Varying a nanobody against a DUF4248 protein

The starting design is a 118-residue nanobody that sits with all three CDR loops against a DUF4248 domain-containing protein from Prevotellaceae. Every structure and change in binding described here is a computer prediction, not a lab measurement.

Target sequence: MNDFKIRPYTKKELALFYFPTADPHVAVNRLMSWVNRCKPLHKALLGQGYQKTSKWLSPREVKLITDHLGEP

Starting nanobody: QVQLQESGGGLVQAGGSLRLSCTTSGFTNDDYNISWFRQAPGEEREFVGRIRGVSGVTRYADSVKGRFTISRDNAKNTFYLQMNSLKTEDTAVYYCAAREIISGTTYWGQGTQVTVSS

Numbering runs sequentially along each chain rather than following an antibody scheme. The binder's D31 (CDR1), I101 and I102 (CDR3) gather around W34 on a target helix, while R99 hydrogen-bonds to the backbone of target H68. In CDR2, R50, R52 and R59 hold the target's C-terminal stretch, L69 to P72, and V54 and V57 rest on target F19 and P20. Framework K65 touches target M1. Each variant is built on the best so far, the working design, and compared with it.

The first replacement is I102→Y, at a CDR3 isoleucine lying against target W34, R37 and C38. The design scores below the start. It has no reliable pose, so the reason is uncertain, though tyrosine may be too bulky here.

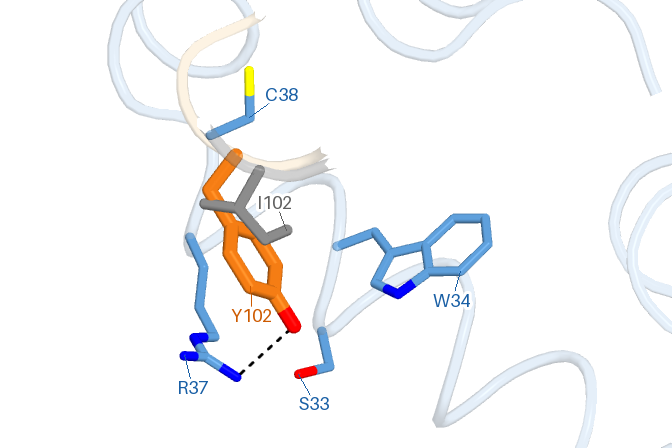
I102→Y beside target S33, W34, R37 and C38, with the old side chain in gray, the new one in orange and target residues in blue. These views use one predicted model apiece and draw its polar contacts as dashes; only those that persist from model to model count as bonds in the text.

S55→T alters a CDR2 serine that only grazes target Y18, F19 and P20. The prediction is about level, and the start remains the working design. Threonine settles on F19 and binder D30 gains a salt bridge to target R30, but V57 leaves target P20, perhaps an even trade.

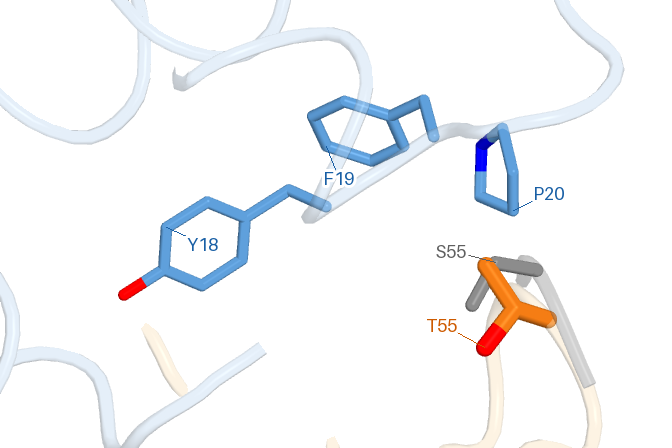
S55→T with target Y18, F19 and P20.

G53→V and V54→W come together in CDR2, where the glycine has no lasting contact and the valine touches target F19. This design ranks higher and becomes the working design. W54 spreads across target Y18, F19 and W34 and hydrogen-bonds to the Y18 backbone, while V53 finds no partner. The aromatic packing may outweigh the contacts that R50 and R52 lose, but neither replacement is tested alone.

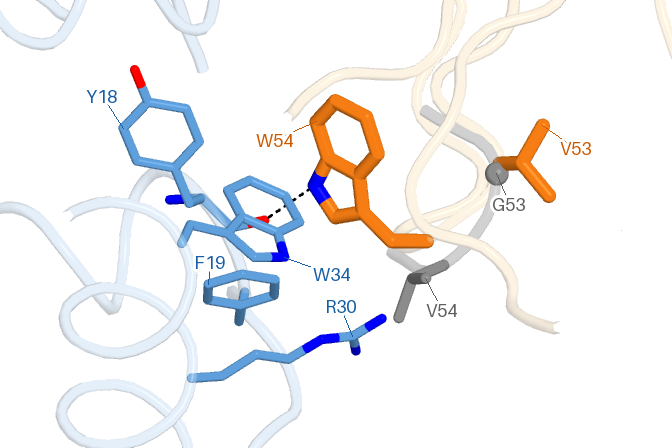
V54→W and G53→V with target Y18, F19, R30 and W34.

The next design combines N29→D and D31→L in CDR1 with R99→K in CDR3. N29 has no stable contact, D31 now pairs with target R30 as well as bonding to W34, and R99 bonds to the target H68 backbone. It comes out behind in the prediction. None of the new residues holds the target, although neighboring D30 and Y32 pick up contacts. Leucine cannot replace aspartate's polar bonds, which may be part of the cost.

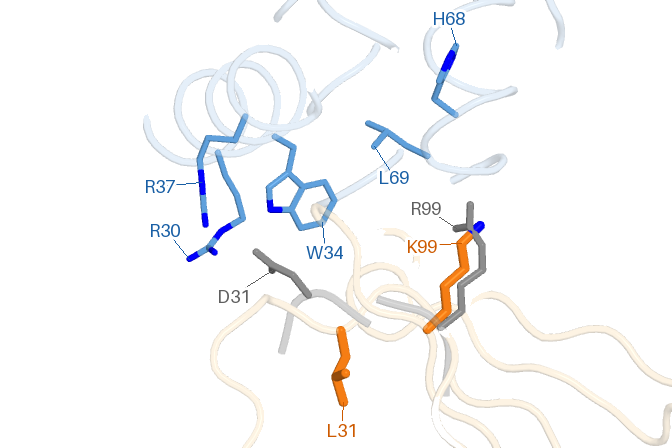
D31→L and R99→K with target R30, W34, R37, H68 and L69.

W54→A, T58→I and I102→F change the tryptophan on the target's aromatic patch, a CDR2 threonine with no regular partner, and the isoleucine on target W34, R37 and C38. The result is a poorer predicted binder. F102 keeps the same partners, A54 reaches only W34, and the pose shifts, with R99 losing its backbone bond. The blame cannot be pinned on one replacement.

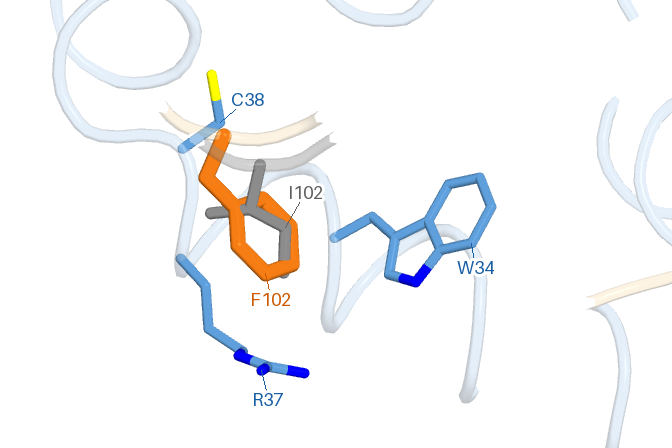
I102→F with target W34, R37 and C38.

In CDR3, R99→T, I101→G and I102→P replace the arginine bonded to target H68 and the isoleucines covering target W34, L69, R37 and C38. The design ranks far lower. No dependable pose emerges, but stripping side chains while altering the loop's flexibility could plausibly undo its fit.

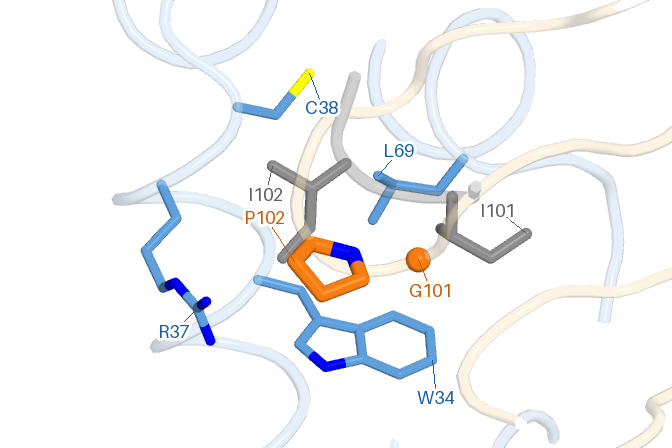
I102→P and I101→G with target W34, R37, C38 and L69.

I101→T puts a smaller, more polar residue where isoleucine touches target W34 and L69. It scores above the working design and is carried forward. Threonine touches the same residues, so the contacts do not explain the gain.

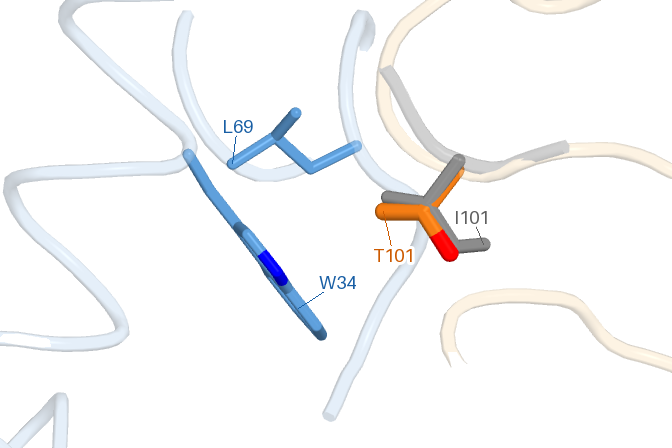
I101→T with target W34 and L69.

Next come W54→A, T101→I and I102→P, at positions that all touch target W34, with W54 also on Y18 and F19, T101 on L69, and I102 on R37 and C38. This design is expected to be a weaker binder. Proline keeps its predecessor's partners, I101 holds only W34, and A54 hardly reaches the target. Lost packing or a stiffer CDR3 could be responsible, despite added contacts from R50 and R52.

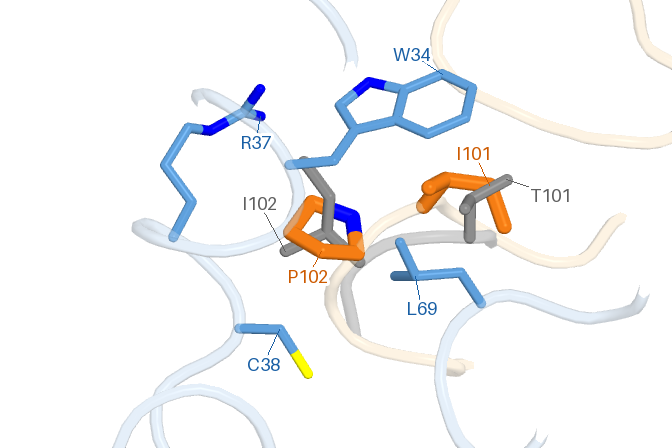
I102→P and T101→I with target W34, R37, C38 and L69.

N33→D adds a negative charge at a CDR1 position with no consistent target contact. The ranking is essentially unchanged, and asparagine stays. Aspartate finds no partner either, which probably explains the indifference.

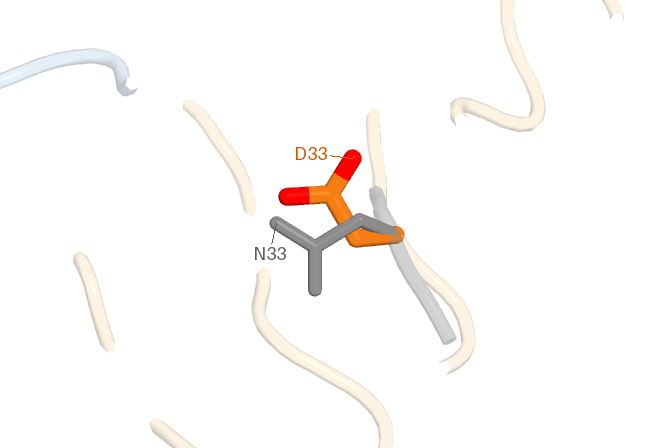
N33→D, with no target residue near enough to draw.

R52→F, W54→A and T101→I are made together. In the working design, R52 bonds to the backbone of target E71 and P72, W54 covers the aromatic patch, and T101 touches target W34 and L69. The combination comes out far ahead in the prediction and becomes the working design. F52 nestles among target Y18, W34, L69, G70 and E71, while binder N33, R50 and S55 gain bonds to the target backbone. A54 makes only glancing contact, and I101 touches W34. A likely reading is that this largely hydrophobic site suits a phenyl ring better than a charged side chain, though this design alone cannot separate the replacements.

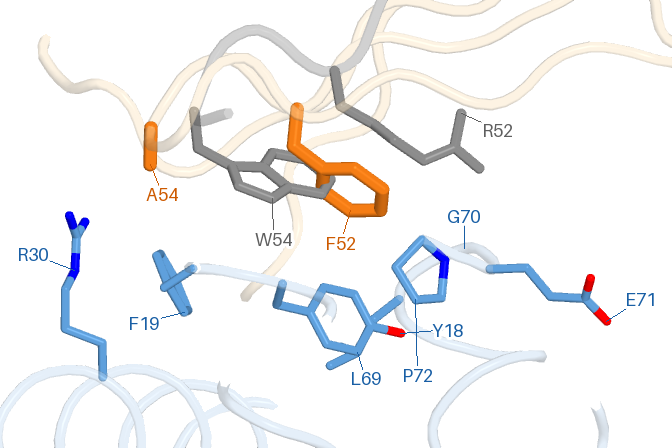
R52→F and W54→A with target Y18, F19, R30 and L69 through P72.

F52→R and I102→F exchange that ring and the isoleucine on target W34 and R37. The design scores far below the working design. R52 touches target Y18 and bonds to the backbone from L69 to E71, but does not cover W34. F102 keeps the isoleucine's partners and adds target C38, so the lost packing at position 52 is the more visible suspect.

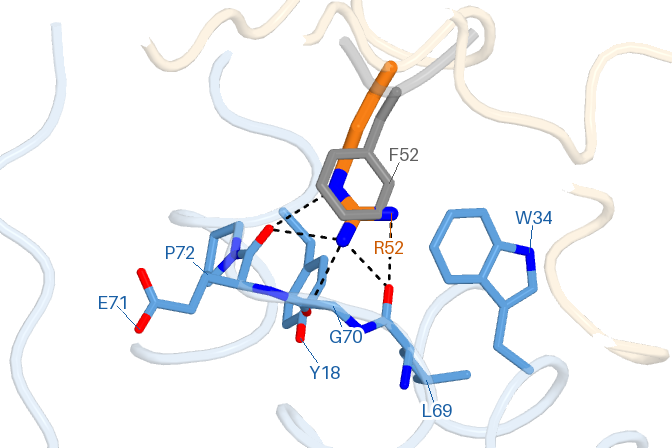
F52→R with target Y18, W34 and L69 through P72.

Another design joins N33→E, F52→R and A54→V. Beforehand, N33 bonds to the target L69 backbone, F52 sits between target Y18, W34 and the C-terminal stretch, and A54 skims target F19, R30 and W34. It is a far poorer predicted binder. V54 gains packing on F19, but E33 has no stable partner, R52 again trades packing for backbone bonds, and S55 loses its bond to target Y18. These losses may add up.

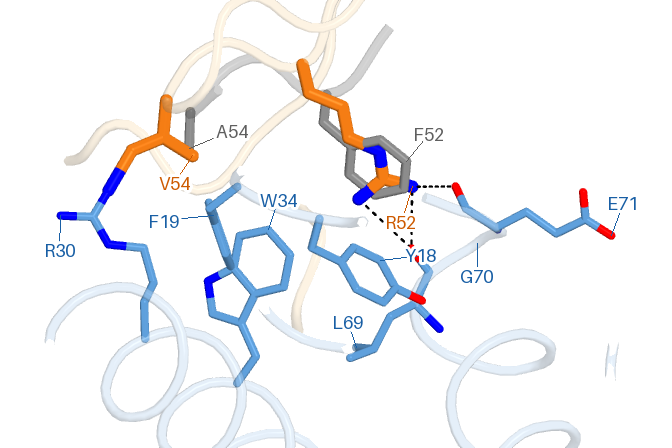
F52→R and A54→V with target Y18, F19, R30, W34 and L69 through E71.

D31→I replaces only the CDR1 aspartate, which forms a salt bridge with target R30 and both touches and hydrogen-bonds to W34. The design ranks far lower, with no trustworthy pose. Isoleucine can make neither polar bond, suggesting that the carboxylate helps anchor the binder, in keeping with the earlier design containing leucine here.

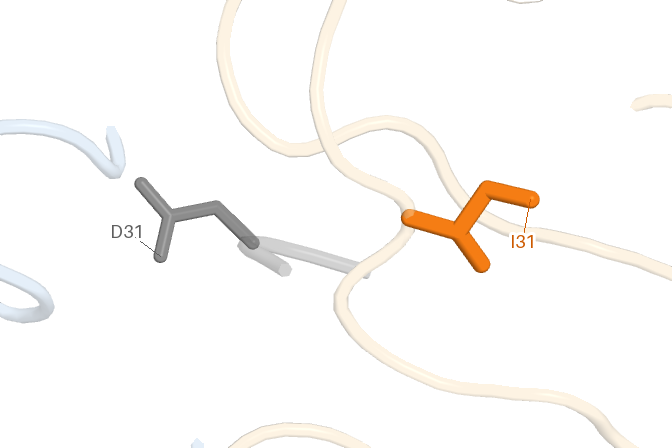
D31→I, with the old binder laid onto the new pose and no target residue near enough to draw.

F52→R by itself swaps out the ring lying on target Y18, W34 and L69 to E71. The design is expected to be a weaker binder. Arginine retains Y18 and bonds to the backbone, while N33, V57 and R59 lose contacts. This isolates a preference for phenylalanine, probably for its hydrophobic packing. The drop is smaller than in the combinations containing F52→R, suggesting that I102→F, and the pairing of N33→E with A54→V, carry costs of their own there.

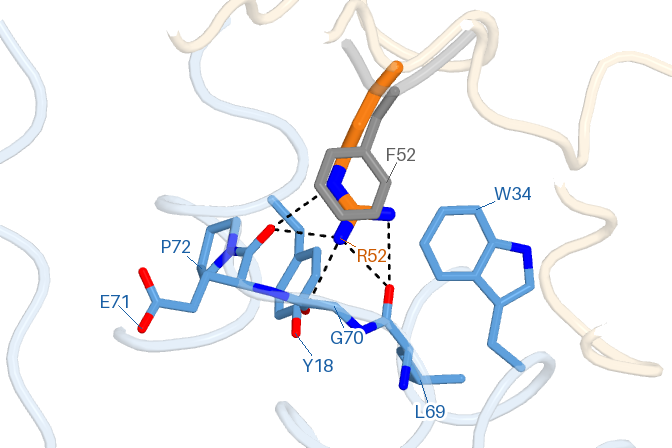
F52→R with target Y18, W34, L69, G70, E71 and P72.

R50→Y changes a CDR2 arginine that leans on target G70 and bonds to the E71 backbone. The design scores about the same, so arginine is kept. Tyrosine also bonds to that backbone, which suggests that a positive charge is unnecessary here.

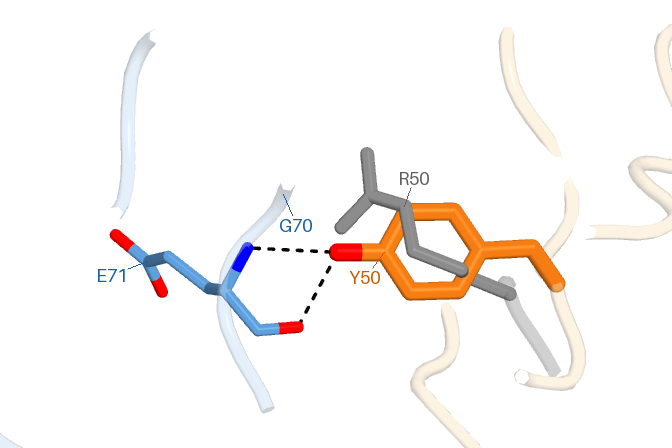
R50→Y with target G70 and E71.

N33→D returns, now in a setting where the asparagine bonds to the target L69 backbone. It comes out roughly even in the prediction and is not adopted. Aspartate loses the bond, but R99 gains one to L69 and D31 pairs with target R37, so small rearrangements may compensate.

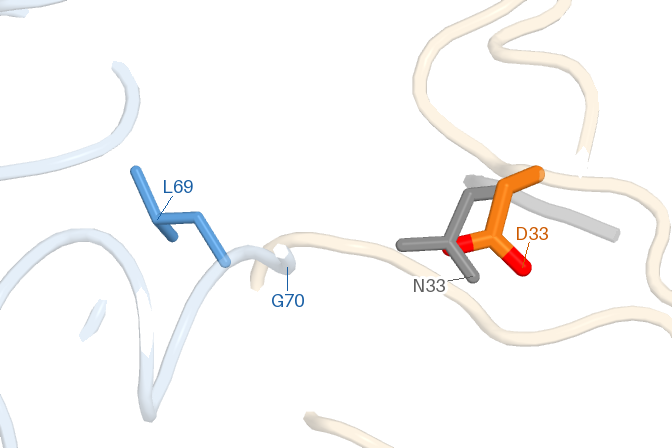
N33→D with target L69 and G70.

The best of the series is the design made by R52→F, W54→A and T101→I. Its net differences from the start are R52→F, G53→V and V54→A, and it is a far better predicted binder, with a confidently modelled interface.

Final sequence: QVQLQESGGGLVQAGGSLRLSCTTSGFTNDDYNISWFRQAPGEEREFVGRIFVASGVTRYADSVKGRFTISRDNAKNTFYLQMNSLKTEDTAVYYCAAREIISGTTYWGQGTQVTVSS

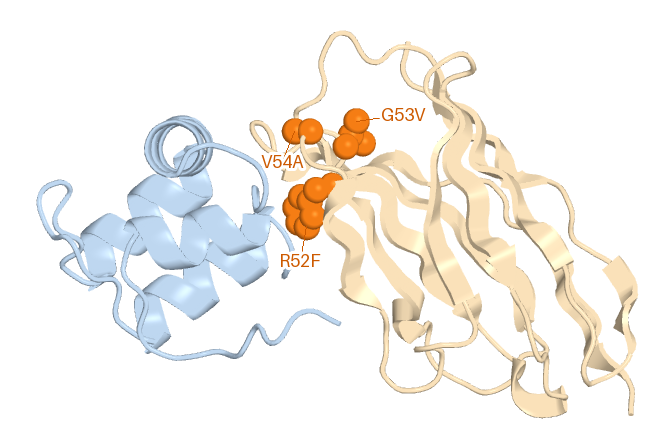
The final complex, with the target in pale blue, the binder in pale orange and side chains that differ from the start as orange spheres.

The predictions favor a binder that surrounds target W34 and holds the nearby C-terminal stretch. The clearest preferences are phenylalanine at binder position 52, against target Y18, W34 and L69 to E71, and aspartate at 31, bonded to target R30 and W34. Isoleucine suits 102, while 101 accepts isoleucine or threonine, with threonine ahead in the one direct comparison. Position 54 can be as small as alanine when F52 is present.

Around this core, binder R50, S55, R59 and R99 hydrogen-bond to the target backbone, R59 pairs with target E71, and V57 lies on target P20 and P72. Tyrosine serves about as well at 50, as does aspartate at 33. The predictions argue against a hydrophobic residue at 31, arginine at 52, a bulky aromatic at 102, and replacing the contacting residues of CDR3 all at once with threonine, glycine and proline.